The target was calcium and integrin-binding family member 4-like from Elasmobranchii (sharks and rays), possibly a single domain of that protein. Its site was a largely helical surface on which hydrophobic side chains were bordered by polar residues and loops. All structures and outcomes described here were computed, and none was measured.

Target sequence: MIDKSHRTWNRTDAYMPDTPRLTTCFALTFLTTIEIQHVHQKFMQLAGEVTDFKTQVITSAQVSSIPAIQVNPFKDQICKVFSWNKEGLFSFDEFLEMMSVFSENASLSVKADYAFRIYDLNGNDYIDQEDIRNIILRLTYGMMDETNISVLIHYILDEGDLNNDGMLSFSEFKNVIERSPDFQKSFTIRF

Starting sequence of the 90-residue minibinder: DDDDDEEFEKLLPVLKQLRFIWNKIEKEAEENDDDDDDDYSLYFRLAILLLFAIVILRKMRRSSRRRRRYDDDDVDEFASYFSILLRRRR

Computed backbone of the complex, before any changes:
């Protein structure tokens, strides 16, 4: 969704539909100007000593110190997905994208897209049985035994794997996640 | 049918373990004093565990309707508990 009515005073954030940063522009449309300013203030607080306002970066460790992220069992994957250069550093733009996706205003579809990227641990554009196993182990603190994990994987795939290839595509994953109406709230951080 | 018996025997331990884990996570969330930040992590875990429980309960209800083998009160208690949680999710 693009909401151009919320960007009346900042031309550098203006409507630029054909730029390489269109995905980031979509993420920014979920936040008001006031919210963007609050995210920028948080970014600077995490940075501490600022050396250059325009080139400042923060580390994955600093992002992970945010309480809602610190307690998330997927904080390492969150940092990997949103730090686009994969070096564990966040520019303000990358941090803003992350906060926009976790905001209350981001759609279920956007949240599901990023959740899929976070859960796709081996990066093959599918959530396979090993990924599901590791997700279950993280969510259960390792308390579920292997026999029950195997049964649960079977029935999750029976519910969601429409083409029976033993893996979930993005569309299959989204279908499963939509059956948990609390997912959107669980993928939301207030700052 | 033999497949229904095997399915029920496999599903019941999974549901019992999910209930145990759910109760432990919920109890630990209640004991933490810093509850605002922990709520989002708690909801994330609970939402996914509830989805797992829904899948298992649907399979057990299909198996249970075809067969009357054991005291169904424990299964019905689990189903009632999660049905209440399901209604809150609407």

All mutations were in the binder. Residues numbered above 90 belong to the target, and lower-numbered target residues are identified as such. Initially, the binder's first helix lay along Met143, Met144, Asn148, Val151 and Tyr155. Its second helix placed Phe44, Ile48 and Phe52 against the hydrophobic surface around Leu139, with Arg58 and Lys59 forming salt bridges to Glu159 and Asp158. Each trial was compared with the working design, the best found up to that point.

Trial 1 combined Ile21→Leu and Ala47→Phe, and ranked lower than the starting design. In the first helix, Leu21 kept the isoleucine's contacts with Thr140, Met143 and Met144. In the second, Phe47 reached beyond Asp182 to Phe183 and Ser186. The added contact evidently did not compensate for other changes, which included loss of the hydrogen bond from Gln17 to the Met143 backbone.

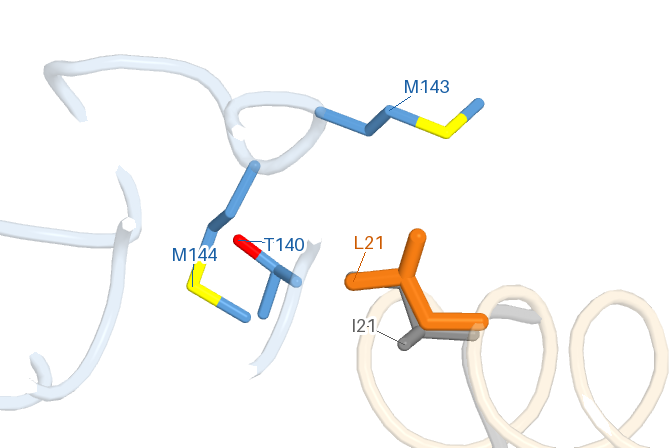
Ile21→Leu beside Thr140, Met143 and Met144, with the old side chain in gray, the new one in orange and target residues in blue. Only one of the repeated predictions is pictured each time, with dashes for its possible hydrogen bonds; the text goes by what most predictions agree on, which may be fewer bonds.

In trial 2, Lys10→Tyr and Phe52→Trp were predicted to diminish binding. Phe52 had nestled among Ile136, Leu139, Leu152 and Ile156, whereas Trp52 found no stable partner and the binder shifted position. The indole may have been too large for this pocket. Tyr10 only grazed Val151, against which the lysine had rested.

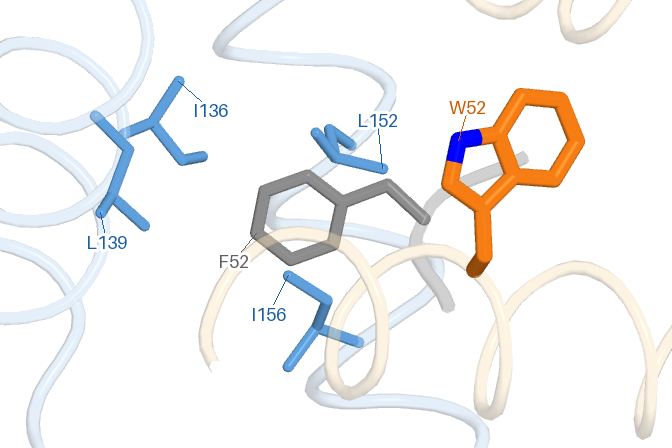
Phe52→Trp with target Ile136, Leu139, Leu152 and Ile156.

Trial 3 introduced Phe44→Asn and Val55→Ile, and predicted binding was improved. Asn44 gave up the ring's contacts with target Phe74, Tyr119 and Leu139 but hydrogen-bonded to Ser186, suggesting that a small polar group suited this spot. Ile55, like valine, lay against Tyr155 and Glu159. New hydrogen bonds also joined Glu7 to Tyr155 and Tyr43 to Asp182. The mutations' contributions could not be separated, and both entered the working design.

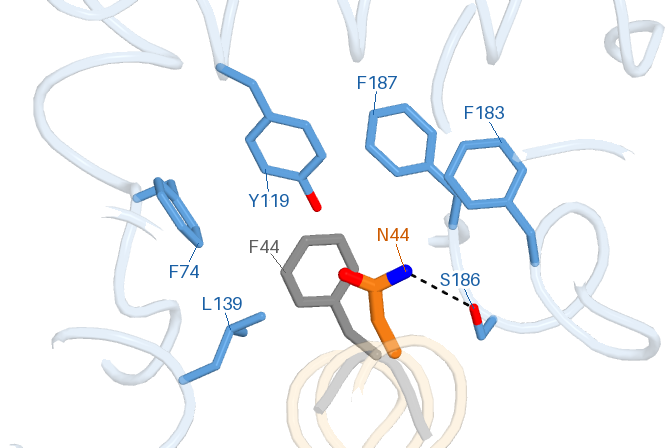
Phe44→Asn among target Phe74, Tyr119, Leu139, Phe183, Ser186 and Phe187.

For trial 4, with Lys10→Gln, Gln17→Leu, Asp36→Leu and Asp39→Glu, the predicted effect was strongly negative. Leu17 still touched Met144, but a hydrocarbon could not reproduce the glutamine's hydrogen bonds to Met143, Asp145 and Asn148. In the loop between the helices, Leu36 forfeited a salt bridge to Arg190 and Glu39 made no lasting contact. Gln10 traded Val151 for a hydrogen bond to Tyr155, while Glu7 lost its own.

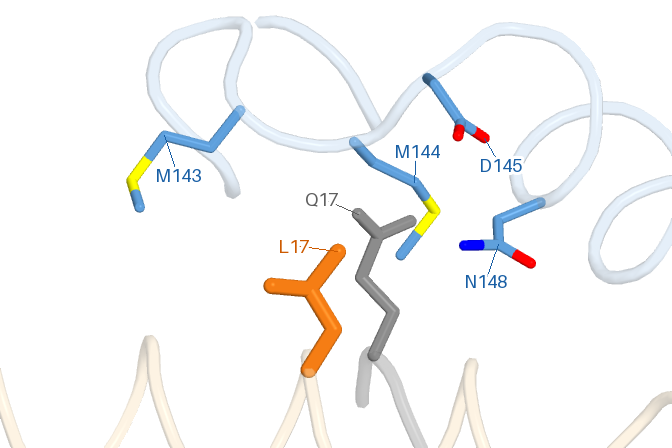
Gln17→Leu near target Met143, Met144, Asp145 and Asn148.

Trial 5 carried Ser41→Thr, Asn44→Pro, Arg45→Lys and Ala47→Ile, all in the second helix, and ranked far lower. Arg45 had hydrogen-bonded to the backbone of Arg138 and Leu139 and to Tyr141; lysine preserved the charge but only the Tyr141 bond. Pro44 lost the Ser186 bond and, lacking an amide hydrogen, may have strained the helix. Thr41 moved from target Asn72 to target Val71, and Ile47 added contact with Ser186.

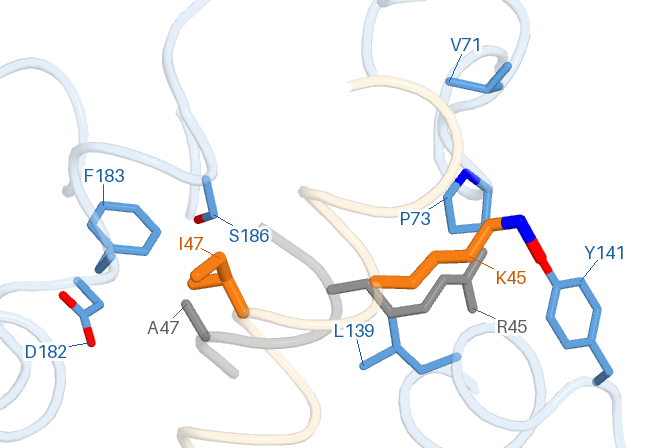
Arg45→Lys and Ala47→Ile with target Val71, Pro73, Leu139, Tyr141, Asp182, Phe183 and Ser186.

Ser41→Val and Leu51→Ile, in trial 6, were predicted to be harmful. Leu51 had lain against Ile177, Arg179 and Ser180, but isoleucine, which branches nearer the backbone, reached only Ser180. Shape therefore seemed to matter as well as hydrophobicity. Val41 exchanged target Asn72 for the nonpolar target residues Ala68 and Val71.

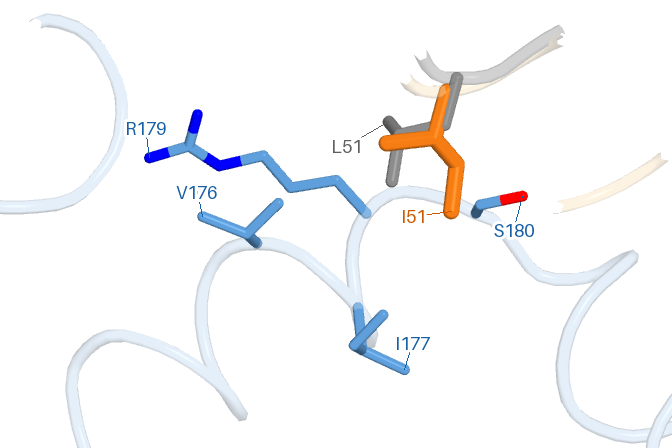
Leu51→Ile beside target Val176, Ile177, Arg179 and Ser180.

Trial 7 paired Leu18→Val with Leu51→His, and predicted binding was greatly reduced. His51 hydrogen-bonded to Ser180 but abandoned Ile177 and Arg179, and the shorter Val18 scarcely reached Met144. Both changes removed packing, which the new polar contact apparently could not replace. Asn44 also lost its bond to Ser186.

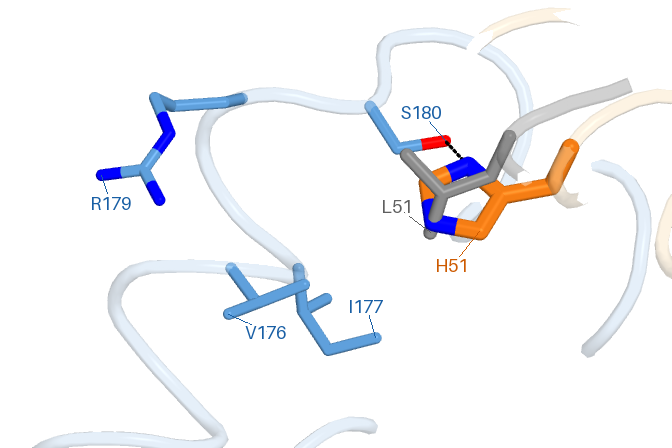
Leu51→His beside target Val176, Ile177, Arg179 and Ser180.

In trial 8, Glu9→Gly, Pro13→Asp, Gln17→Asp and Ile54→Arg were predicted to boost binding. Asp17 retained contact with Met144 and hydrogen bonds to Asn148 and the Asp145 backbone, though not the bond to Met143. Arg54 rested on Pro181, which isoleucine had only brushed. Position 9 remained away from the target, and position 13 stayed marginal to Asn148. These contacts did not clearly explain the gain, although removing a proline may have steadied the first helix. All four mutations were carried into the working design.

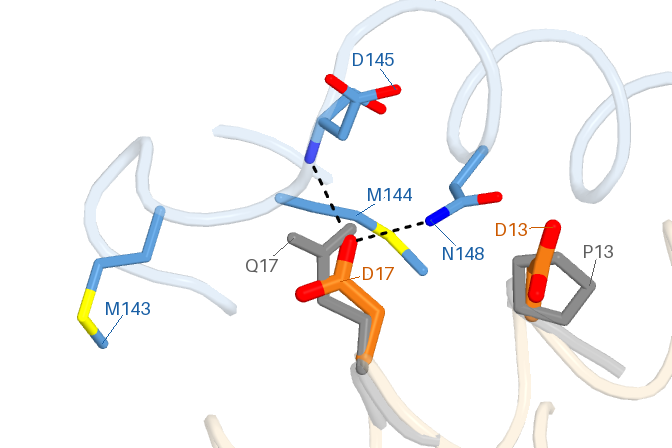
Gln17→Asp and Pro13→Asp near target Met143, Met144, Asp145 and Asn148.

Trial 9 tested Glu7→Ile, Tyr40→Ser, Phe52→Met and Ile55→Phe, and ranked well below the working design. Met52 kept the phenylalanine's partners, so the contact changes lay elsewhere. Ile7 could not hydrogen-bond to Tyr155, and Ser40 lost the tyrosine's packing against Ser186, Thr188 and Arg190. Phe55 left Tyr155 for Ile156 and Val176. The hydrogen bonds of Tyr43 and Asn44 also disappeared.

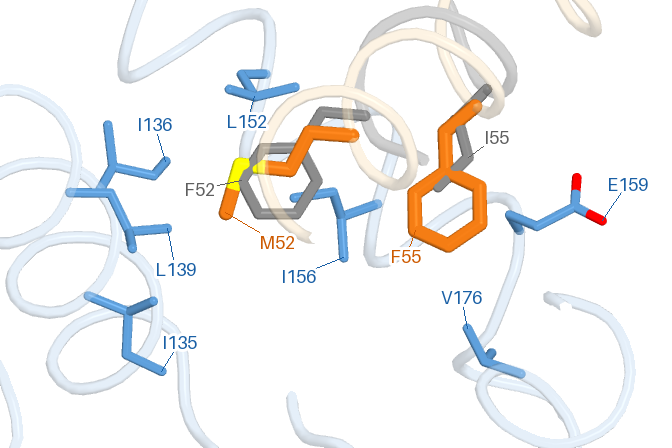
Phe52→Met and Ile55→Phe with target Ile135, Ile136, Leu139, Leu152, Ile156, Glu159 and Val176.

Glu7→Leu, Arg45→Leu, Phe52→Leu and Arg90→Ile made up trial 10 and were predicted to be very harmful. Leu7 and Leu45 still touched the target but had no polar groups to maintain the earlier hydrogen bonds. The smaller Leu52 reached Leu152 and Ile156 but no longer Ile136 or Leu139. At the binder's C terminus, Ile90 lost the salt bridge to Asp182, although Arg54 formed one instead.

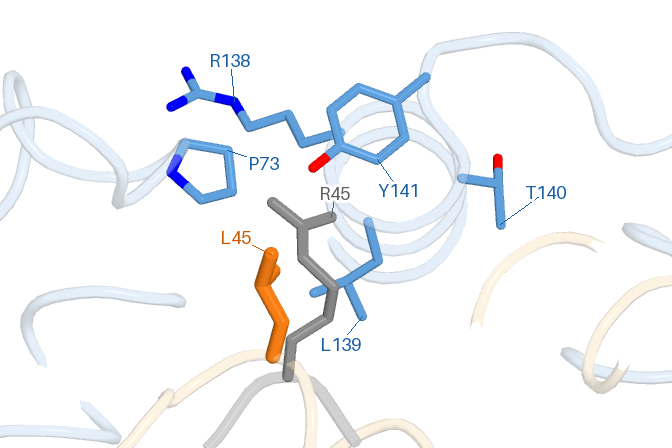
Arg45→Leu with target Pro73, Arg138, Leu139, Thr140 and Tyr141.

Predicted binding was reduced in trial 11 by Arg45→Gln and Ile48→Ser. Although polar, Gln45 made none of the arginine's hydrogen bonds and touched only target Pro73, suggesting that reach and geometry were important. Ser48 remained against Leu139 but lost Tyr119, leaving a small hydroxyl-bearing side chain on a hydrophobic surface.

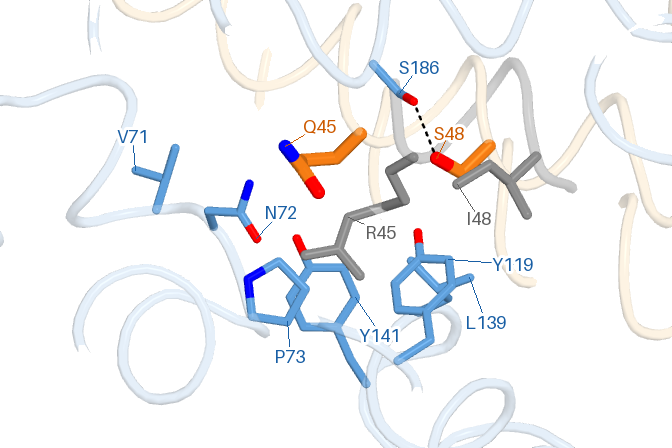
Arg45→Gln and Ile48→Ser with target Val71, Asn72, Pro73, Tyr119, Leu139, Tyr141 and Ser186.

Trial 12 made Tyr43→Arg and Ala47→Arg, and the predicted effect was negative. Tyr43 had hydrogen-bonded to Asp182 and lain across Lys185 and Ser186, while Arg43 held no persistent contact. Arg47 occupied that same surface but formed no salt bridge, and the one between Arg90 and Asp182 was lost. Extra positive charge near this aspartate thus brought no evident benefit.

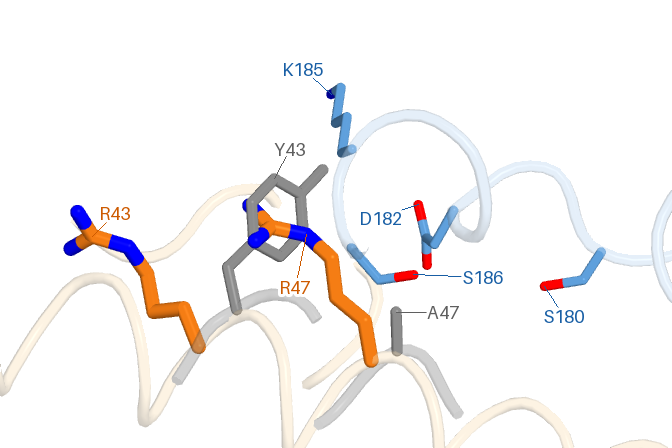
Ala47→Arg and Tyr43→Arg near target Ser180, Asp182, Lys185 and Ser186.

Trial 13, comprising Arg45→Thr, Leu51→Tyr, Phe52→Ile and Ile56→Ala, was predicted to diminish binding sharply. Thr45 made only a glancing contact with Leu139, and Tyr51 exchanged Ile177 and Arg179 for Val176. Ile52 missed Ile136 and Leu139, as leucine had, and Ala56 no longer reached Leu152 or Tyr155. The size of the drop was consistent with lost contact along much of the second helix.

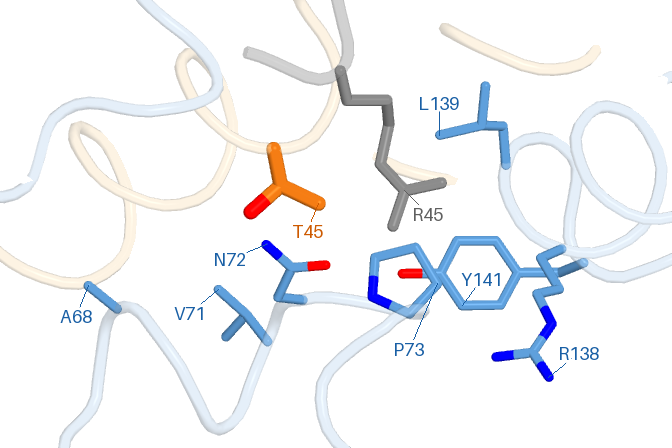
Arg45→Thr with target Ala68, Val71, Asn72, Pro73, Arg138, Leu139 and Tyr141.

With Asp13→Asn, Asp17→Glu, Ala47→Arg and Lys59→His, trial 14 ranked lower. Glu17 preserved the aspartate's hydrogen bonds, and Asn13 remained peripheral. Arg47 now formed a salt bridge with Asp182, but it also approached the like-charged Lys185, and Tyr43 lost contact with both. His59, shorter and mostly neutral, replaced the salt bridges to Asp158 and Glu159 with a hydrogen bond to Glu159.

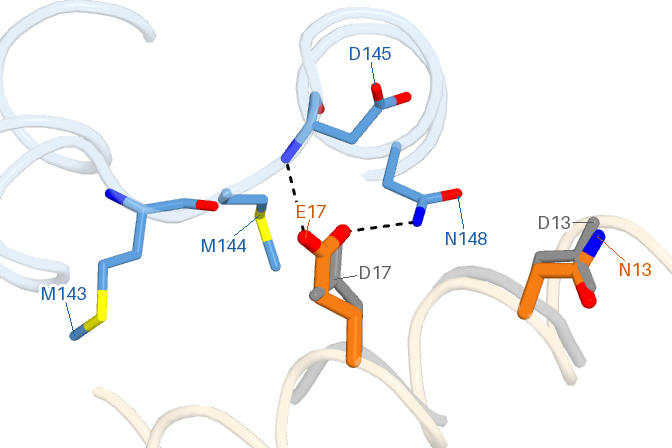
Asp17→Glu and Asp13→Asn near target Met143, Met144, Asp145 and Asn148.

Trial 15 brought together Ser41→Trp, Asn44→Asp, Ala47→Tyr and Arg54→Gln, which were predicted to be harmful. Asp44 lost the Ser186 hydrogen bond, perhaps because a carboxylate cannot donate one as an amide can. Tyr47 lay on Lys185 and Ser186, while Tyr43 again came away from Asp182 and Lys185. Trp41 settled against target Val71, and Gln54 swapped Pro181 packing for a hydrogen bond to Ser180.

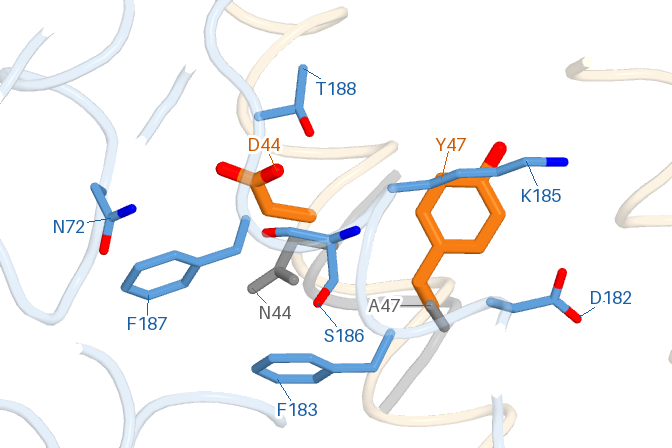
Asn44→Asp and Ala47→Tyr with target Asn72, Asp182, Phe183, Lys185, Ser186, Phe187 and Thr188.

In trial 16, Asp38→Glu and Arg45→Val had a negative predicted effect. Val45 contacted target Val71, Asn72 and Pro73 instead of bonding to Arg138, Leu139 and Tyr141. The loop residue Asp38 had only skimmed Arg190, and Glu38 made no regular contact, so loss of the arginine was the likelier cause.

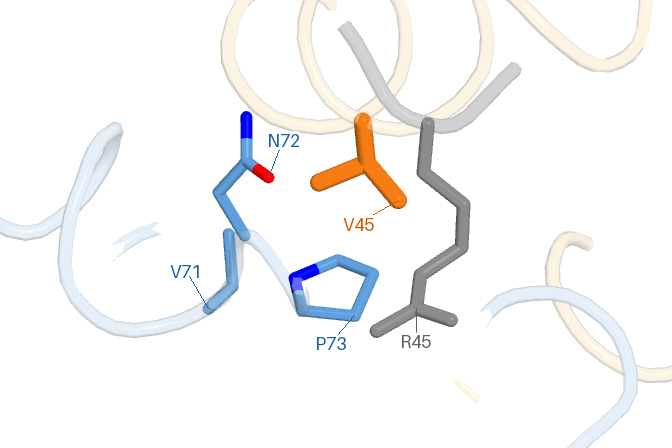
Arg45→Val near target Val71, Asn72 and Pro73, with the old binder superposed on the new pose.

Trial 17 combined Asp13→Ser with Ala47→Lys, and predicted binding was reduced. Ser13 gained hydrogen bonding to Asn148, and Lys47 touched Ser186 as well as Asp182, without a salt bridge. However, Tyr43 lost Asp182 and Tyr40 lost Thr188. Larger residues at position 47 may have crowded this surface, although none was tested alone.

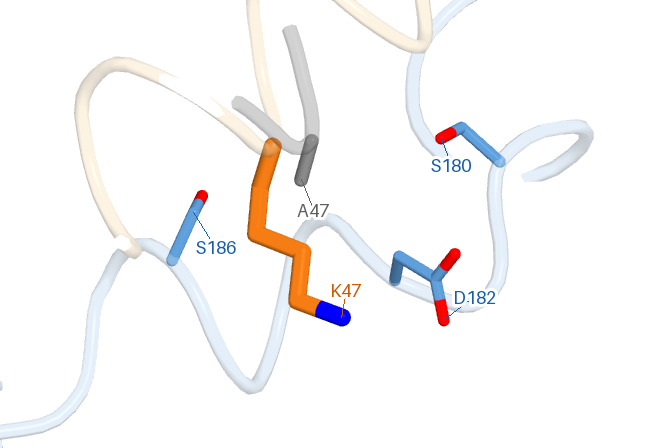
Ala47→Lys beside target Ser180, Asp182 and Ser186.

The best design overall came from trial 8 and carried Glu9→Gly, Pro13→Asp, Gln17→Asp, Phe44→Asn, Ile54→Arg and Val55→Ile. It ranked far higher than the starting design, and its interface was predicted with confidence.

Final sequence: DDDDDEEFGKLLDVLKDLRFIWNKIEKEAEENDDDDDDDYSLYNRLAILLLFARIILRKMRRSSRRRRRYDDDDVDEFASYFSILLRRRR

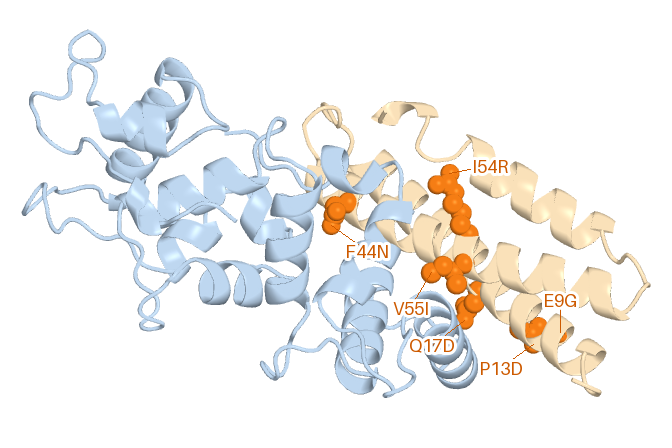
The final complex, with the target in pale blue, the binder in pale orange and side chains that differ from the start as orange spheres.

Because every trial changed several residues, the preferences of individual positions remained inferences. The predictions favored a hydrophobic center on the binder's second helix: Phe52 spanning the pocket from Ile136 to Ile156, Leu51 reaching Ile177, and isoleucines at 48, 55 and 56. Leu18 and Ile21 extended this packing to the Met144 region.

Around that center, the predictions favored specific polar side chains. Arg45 alone among the residues tried there bonded to the Arg138 and Leu139 backbone. Asn44 paired with Ser186, Tyr43 with Asp182, Asp17 with Asp145 and Asn148, and Glu7 with Tyr155. Lys59 and Arg90 supplied positive charge to acidic patches, and Tyr40 covered Thr188 and Arg190.

The predictions argued against replacing Arg45, enlarging Ala47, altering the fit at positions 51 and 52, or putting purely hydrocarbon side chains at positions 7 and 17. New contacts repeatedly failed to raise the ranking when the existing hydrogen bonds to Asp182 or Ser186 were lost alongside them.